# Nanobody mutations against Abitram

The target is Protein Abitram from Neoptera, possibly a single domain of it.

Target sequence: MKRNIVKIEDSFDRVEEYPSVTERYYKRYYYKSGDSACPDHCVLLHSNRICLITLSPSHPLIKNKKNVSKLDFQVSDKLDRLENKVVGKAKKGGQYIQPDSVLCFAECEDGEKYPVFGCISGKLIEINELLIDDCNLMWKKPETEGYIAIILPSKKDFDWKSQNLINSDAYEKIVQSSQS

Starting nanobody, numbered sequentially like the target: QVQLQESGGGLVQPGGSLRLSCAASGLSFYIPEMGWFRQAPGKEREFVAMIDSVDDGTDYADSVKGRFTISRDNGKNTVYLQMDSLKPEDTAVYYCAAEYIDLKQVGSLEDYESWGQGTQVTVSS

A model of the two together, with the target as the first chain:
């Protein structure tokens, strides 16, 4: 909370054209795992401090439109991300996430299995339950209905640089050079 | 829709202590941080203290550092303001405030905010 309460319409630029909801209210940043074999993710940062975890456009699921048969949220013997409960309000029920924490595994029809990472440090607020019924939303509509998770960083850690994320301009250059 | 309910105000002598409480209620919401503001007669509302719900980080106005302590209850949406070494200039109506996230409208365009009704603190001999 700021020292003065500010209305949300005062916190973002007005544009003449009507950009997408994501462009108007979220800033895009990108996560690269320490394991270069793992695909990239996109983190959408909202001014109200929520962060949406989704796939990068360079992710094989998006690029190749791969059919996902199952999302497995049982990420270890004792940890099921679907049993994450934020009981009531501002709670101890939420799981704490590190950037390399696995949120789920996306199991494709071709046998390939992709880990989905937390990308940032923070509290796991919610797994997108729409993906239980239709897991292919995660690549069909990654920035809208197909976001994977909501993570809330602390106020101190709500900074893309401190979270070691990559901004859009730098990421585009990385992707372009990899395609060469 | 988040509702905030303060309690714990009253009359106290200089050097005394009070503990304010604020309970948040509602459905399907999350509060990244909660805080306290105060307003003395004829003055603008001013920041007092806040606590972050993720890492319990705190922040205080310079005028209350070392005397006031904000905390929150584990497993509840309740914050407390412990006010020690109270001075006449601490006399004010104290408001609990929060900006909150409606978990069913995570992509919403609107900042949601809530304020309590205020609780009077009077420090007088």
């Amino acid at each position: 909370m700021k020292r003065n309460i500010v209305k949300i319409e005062d916190s973002f630029d007005r544009v003449e054209e009507y950009p997408s909801v994501t462009e108007r209210y979220y800033k895009r940043y990108y996560y690269k795992s320490g394991d270069s074999a793992c695909p990239d993710h996109c983190v959408l940062l909202h001014s109200n401090r929520i962060c949406l975890i989704t796939l990068s456009p360079s992710h094989p699921l998006i690029k190749n439109k791969k059919n996902v048969s199952k999302l497995d949220f049982q990420v270890s013997d004792k940890l099921d991300r679907l049993e994450n409960k934020v009981v009531g309000k501002a709670k101890k029920g939420g799981q704490y996430i590190q950037p390399d924490s696995v949120l789920c595994f996306a199991e494709c029809e071709d046998g390939e299995k992709y880990p989905v990472f937390g990308c940032i440090s923070g509290k796991l607020i919610e797994i997108n339950e729409l993906l239980i019924d239709d897991c292919n939303l995660m690549w069909k509509k990654p920035e809208t209905e197909g976001y994977i998770a909501i993570i809330l960083p602390s106020k101190k850690d709500f900074d893309w640089k401190s979270q070691n994320l990559i901004n859009s301009d730098a990421y585009e250059k990385i992707v372009q050079s990899s395609q060469s | 829709q988040v509702q905030l309910q303060e309690s714990g105000g009253g009359l106290v002598q200089p050097g005394g202590s009070l503990r304010l409480s604020c309970a948040a209620s509602g459905l399907s919401f999350y509060i990244p941080e909660m805080g306290w503001f105060r307003q003395a007669p004829g003055k603008e509302r001013e920041f007092v203290a806040m606590i972050d719900s993720v890492d319990d980080g705190t922040d205080y106005a310079d005028s209350v550092k070392g005397r006031f302590t904000i905390s929150r209850d584990n497993g509840k949406n309740t914050v407390y303001l412990q006010m020690d070494s109270l001075k006449p200039e601490d006399t004010a109506v104290y408001y609990c405030a929060a900006e909150y996230i409606d978990l069913k409208q995570v992509g919403s365009l609107e900042d949601y905010e809530s304020w309590g009704q205020g609780t009077q603190v009077t420090v007088s001999s």

Every structure and binding effect here is a computed estimate, and none was measured.

## Y30S/D59E

Y30S/D59E was a far poorer predicted binder than the starting design and could not be placed reliably on the target. In CDR1, Y30 had rested against target I125 and L152, while D59 in CDR2 had no lasting contact. Losing the ring was the likelier cause, though the mutations were not separated.

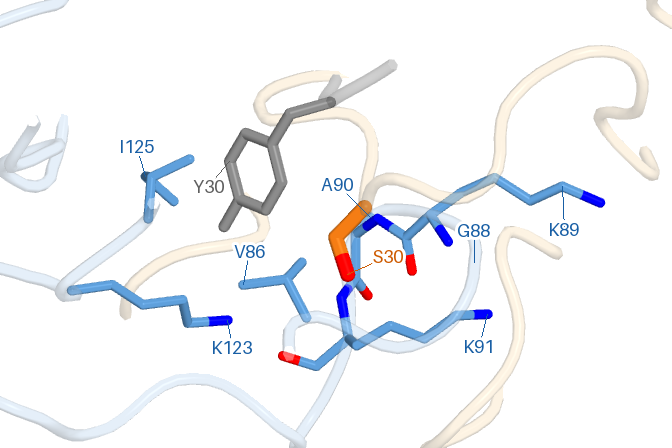
Y30S overlaid on the earlier pose, with the old side chain gray, the new one orange and target residues, including V86, K123 and I125, blue. The close-ups each come from a single predicted structure, whose polar contacts are dashed; the text follows the consensus of the predictions, so the two can differ.

## G26Q/D59Y/V106I

G26Q/D59Y/V106I strengthened the modelled interaction and became the best design so far. The pose shifted, and binder Y59 and M50 both gained contact with target K155, whose long side chain suits aromatic and nonpolar neighbors. In CDR3, I106 kept valine's packing on target I150 but lost its backbone hydrogen bond to target Y26. Binder position 26 made no stable contact before or after.

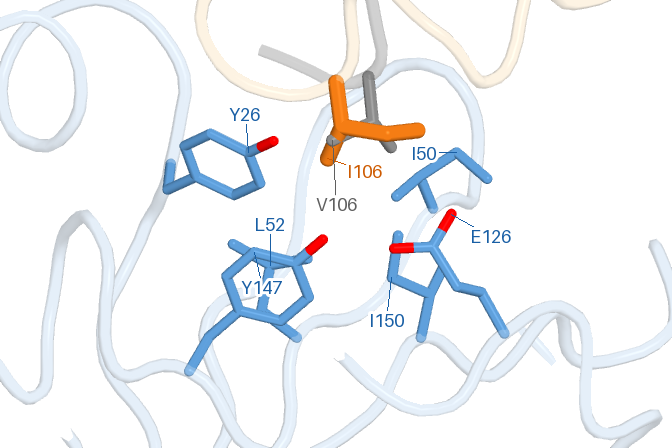
V106I near target Y26, I50 and I150.

## Y30R/V54I/E110D

With Y30R/V54I/E110D, predicted binding fell sharply and no dependable pose emerged. Binder Y30 had lain against target V86, K123, I125 and L152, and V54 in CDR2 against K123 and L152 through S154. Arginine may have been repelled by K123, or isoleucine may have crowded its site. E110 in CDR3 had only grazed the target.

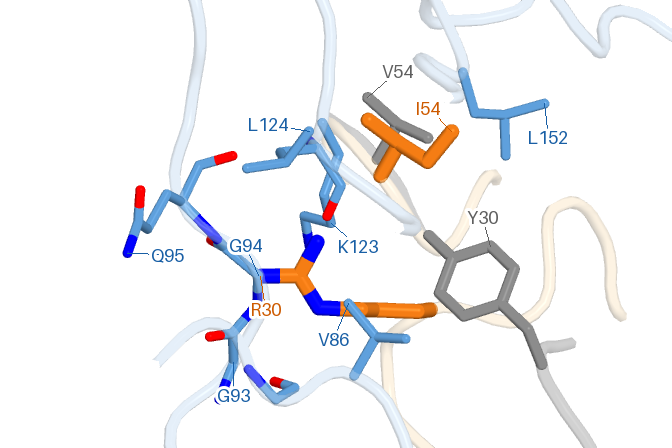
V54I and Y30R on the earlier pose, near target V86, K123 and L152.

## E33W/E113W

E33W/E113W made the modelled interaction much weaker, leaving the pose uncertain. In CDR1, E33 had formed salt bridges with target R49 and K155, while E113 in CDR3 had hydrogen-bonded to the backbone of target K2. Bulky, neutral tryptophan could not replace those charge pairs, a plausible reason for the loss.

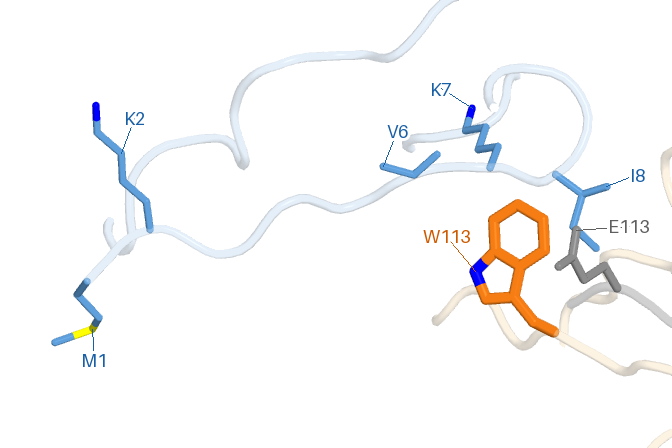
E113W near target M1, K2 and V6.

## L27V/L103E/S108G

L27V/L103E/S108G was a poorer predicted binder. L27 in CDR1 had packed against target K89 and shared a backbone hydrogen bond with G88; in the shifted pose, V27's backbone bonded to K91 instead. In CDR3, position 103 traded light contact with target V86, I125 and E126 for a brush with K91. New contacts from binder G108 to target H46 and binder Y30 to K91 apparently did not compensate.

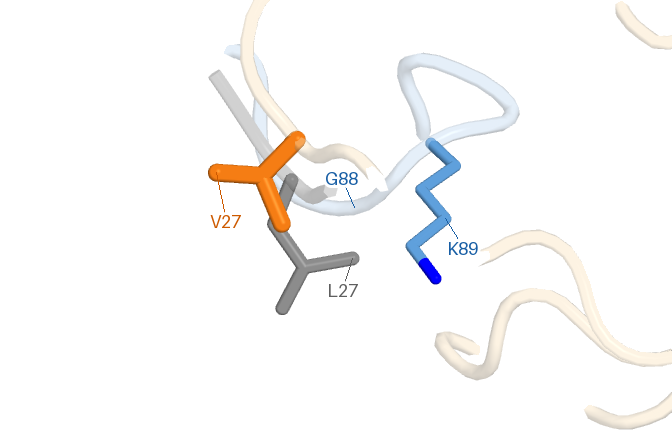
L27V beside target G88 and K89.

## F29L/L103Y/I106G

The modelled interaction also weakened with F29L/L103Y/I106G. Binder Y103 reached target E126, Y147 and I150 in an altered pose, but G106 lost isoleucine's contact with I150. The ring may have been a poor substitute for that aliphatic packing, or glycine may have loosened CDR3. Binder position 29 stayed peripheral.

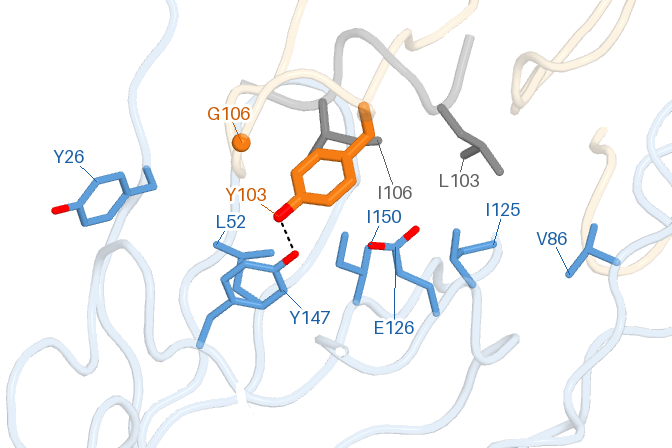
L103Y and I106G near target E126, Y147 and I150.

## S28V/D111T/Y112G

S28V/D111T/Y112G left predicted binding about the same and was not kept. In CDR3, T111 retained aspartate's packing against target N48 and added a hydrogen bond. As the pose moved, binder I101 gained target L152 while binder I106 lost I150, changes that may have offset each other. Binder position 28 still only grazed target V87, and 112 still had no stable partner.

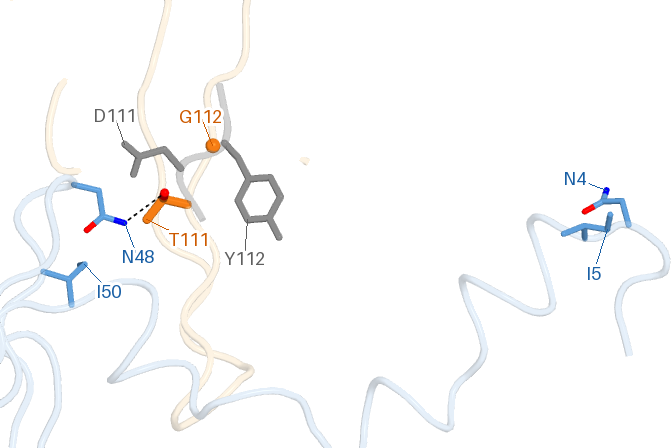
D111T and Y112G near target N4, I5 and N48.

## Y30W/V54D

Y30W/V54D was a much poorer predicted binder, with no trustworthy pose. Both original residues had packed against target K123 and L152. Tryptophan may have fitted the tyrosine site badly, and aspartate would have put a charge against largely nonpolar surface. Either could have been responsible.

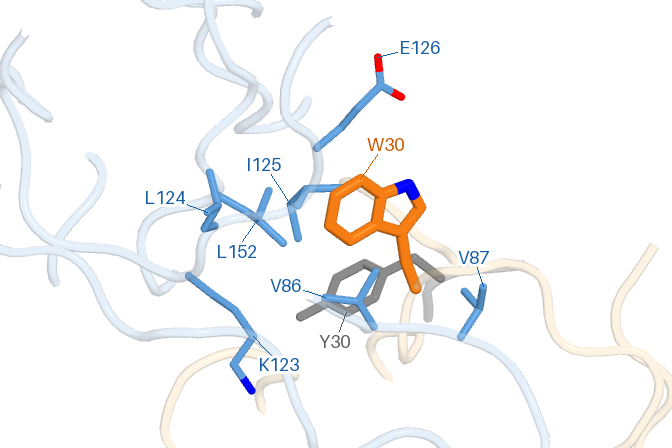
Y30W on the earlier pose, near target V86, K123, I125 and L152.

## D52E/V54I/Y112W

D52E/V54I/Y112W greatly weakened the modelled interaction and gave no reliable pose. In CDR2, D52 had paired with target R49, packed against S154 and hydrogen-bonded to the backbone of K155. Both it and nearby V54 grew by a single carbon, suggesting that this loop had little spare room. Binder Y112 had no regular contact to lose.

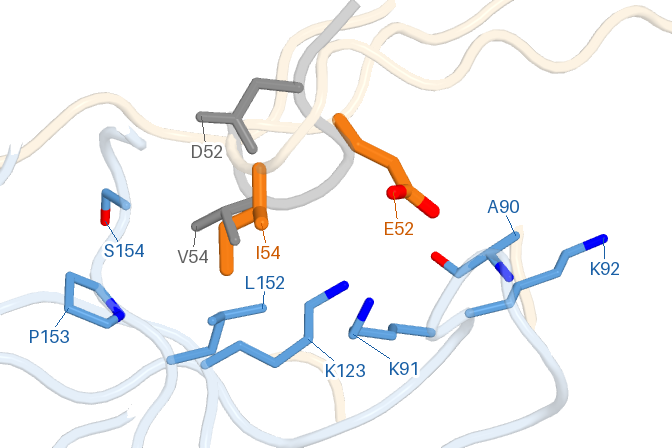
V54I and D52E near target K123, L152, P153 and S154.

## S53R/L109I/D111G

Predicted binding dropped steeply with S53R/L109I/D111G, and the pose was unresolved. The backbone of binder S53 had bonded to target K123, so arginine may have brought like charges together. In CDR3, L109 had packed against target I50 and bonded through its backbone to H46, while D111 had touched N48. Changes in loop shape there could also have contributed.

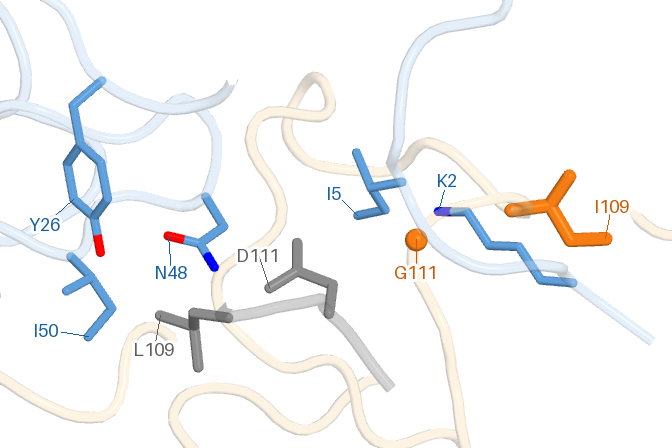
L109I and D111G on the earlier pose, near target Y26, N48 and I50.

## I101Y/S108R/L109G

I101Y/S108R/L109G was a better predicted binder and became the best design so far. Binder Y101 kept isoleucine's contact with target I50, extended to L152 and hydrogen-bonded to the backbone of N48. G109 gave up leucine's contacts for its own backbone bond to N48, while R108 only skimmed target Y26. Binder I106 also gained target I50, and binder Q26 reached V87. Removing the leucine may have made room for tyrosine, which offered both a packing surface and a hydrogen bond.

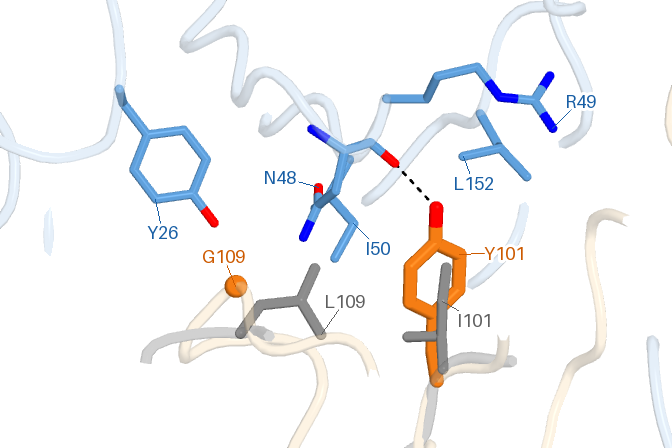
L109G and I101Y near target N48, I50 and L152.

## P32R/D111S

The modelled interaction grew stronger with P32R/D111S, which became the best design so far. In CDR1, P32 had only brushed target R49 and L152, whereas R32 packed against both and hydrogen-bonded to the backbone of N48. Binder S111 kept aspartate's contact with N48. The added packing and bond may have outweighed arginine's like charge near R49 and the loss, in the shifted pose, of bonds from binder E33 and D52 to target K155.

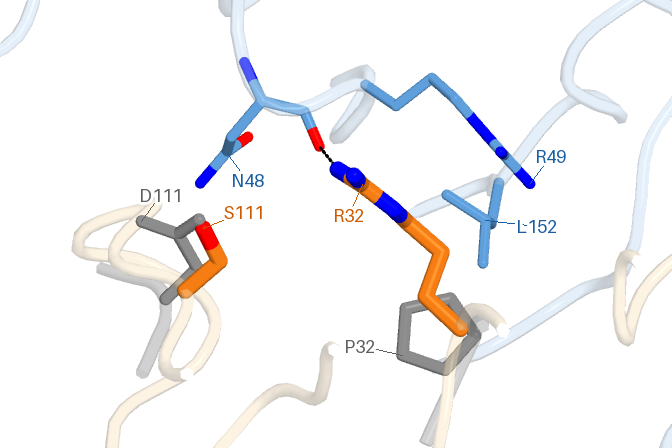
P32R and D111S near target N48, R49 and L152.

## Y59D/G107L/E113V

Y59D/G107L/E113V weakened the modelled interaction. Binder L107 kept glycine's backbone bond to target Y26 and added packing against target L52 and Y147, but D59 lost tyrosine's contact with K155. The pose moved, pulling binder Y30 off target V86 and K123, and binder V54 off P153. These losses probably outweighed the new packing. Binder position 113 had no stable contact either way.

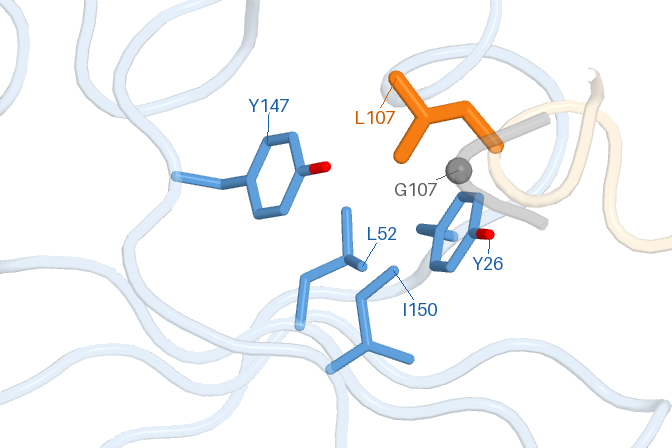
G107L near target Y26, L52 and Y147.

## Y30F/D52A

Y30F/D52A was a far poorer predicted binder and found no convincing pose. Phenylalanine kept the ring that had lain against target V86, K123, I125 and L152 but lacked the hydroxyl. Alanine removed binder D52's salt bridge to target R49. That lost charge pair was the more obvious explanation, though a role for the hydroxyl could not be excluded.

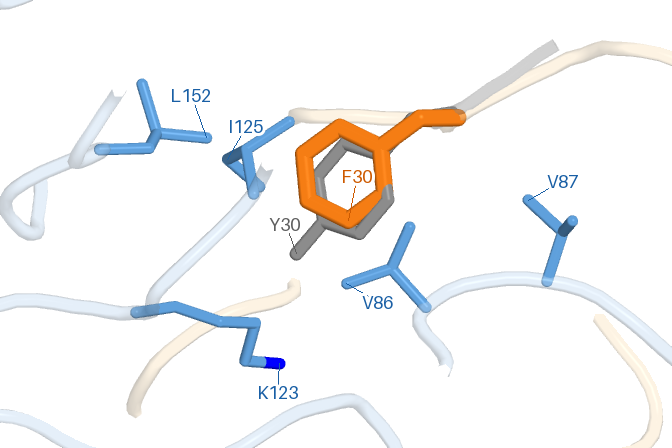
Y30F on the earlier pose, near target V86, K123, I125 and L152.

## F29E/Y59I/Y101L

With F29E/Y59I/Y101L, the modelled interaction became much weaker. Binder L101 still touched target I50 but lost tyrosine's contacts with N48 and L152, and I59 no longer reached K155. Position 29 still only grazed target V87. The shifted pose restored binder E33's salt bridge to K155, which suggested that this pair could not make up for the missing tyrosines.

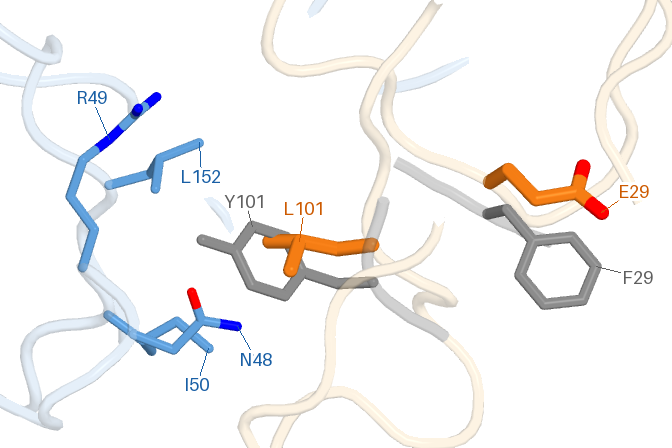
Y101L and F29E with target N48, R49, I50 and L152.

## Y101I/G109L

Y101I/G109L cut predicted binding sharply and left no credible pose. It removed the tyrosine and glycine that had both hydrogen-bonded to target N48. Earlier designs had docked with isoleucine and leucine here, so the later mutations may have made the binder dependent on the Y101 and G109 arrangement.

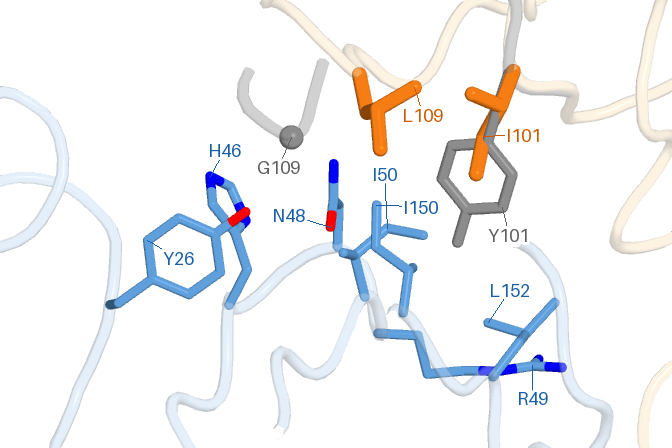
G109L and Y101I on the earlier pose, near target N48, I50 and L152.

## F29W/V54I/G109M

F29W/V54I/G109M was also a much poorer predicted binder, with an uncertain pose. Binder F29 had only skimmed target V87, but V54 had packed closely and G109 had bonded to target N48. All three side chains grew, so crowding was plausible. Every mutant containing V54I lost its pose, although each carried other mutations too.

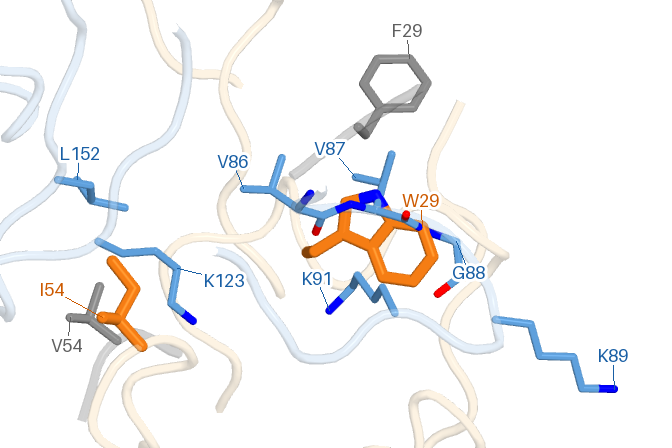
V54I and F29W on the earlier pose, near target V87, K123 and L152.

## The final design and what the target favors

The best design overall carried G26Q/P32R/D59Y/I101Y/V106I/S108R/L109G/D111S. It was a far better predicted binder than the starting nanobody, with a confidently modelled interface.

Final sequence: QVQLQESGGGLVQPGGSLRLSCAASQLSFYIREMGWFRQAPGKEREFVAMIDSVDDGTYYADSVKGRFTISRDNGKNTVYLQMDSLKPEDTAVYYCAAEYYDLKQIGRGESYESWGQGTQVTVSS

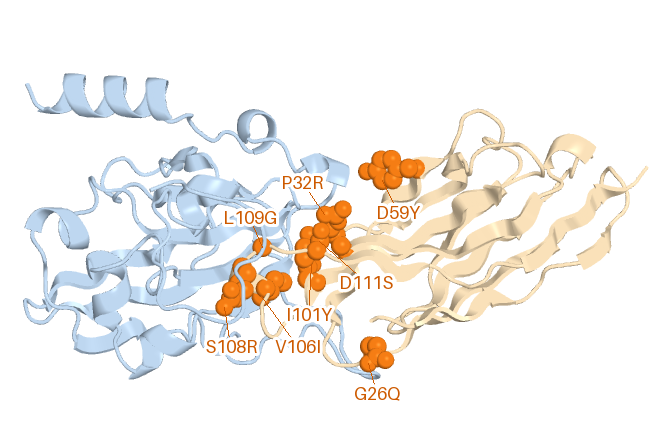
The final complex, with the target pale blue, the binder pale orange and side chains changed from the start as orange spheres.

Because mutations always came in groups, preferences at single positions remain inferences. The predictions favor covering target L152 and its neighbors with binder Y30, facing V86, K123 and I125, and a compact V54, facing K123, P153 and S154. They favor acidic E33 and D52 against target R49, and aromatic Y59 against K155.

Around target N48, they favor side chains that both pack and hydrogen-bond to the backbone, as binder R32 and Y101 did, together with glycine at 109. Aliphatic I106 covered target I50 and I150.

The predictions argue against replacing binder Y30 or V54, even conservatively, removing either acid at R49, lengthening D52, or adding bulk at 109 alongside Y101. New contacts at the edge did not improve predicted binding when established packing was lost.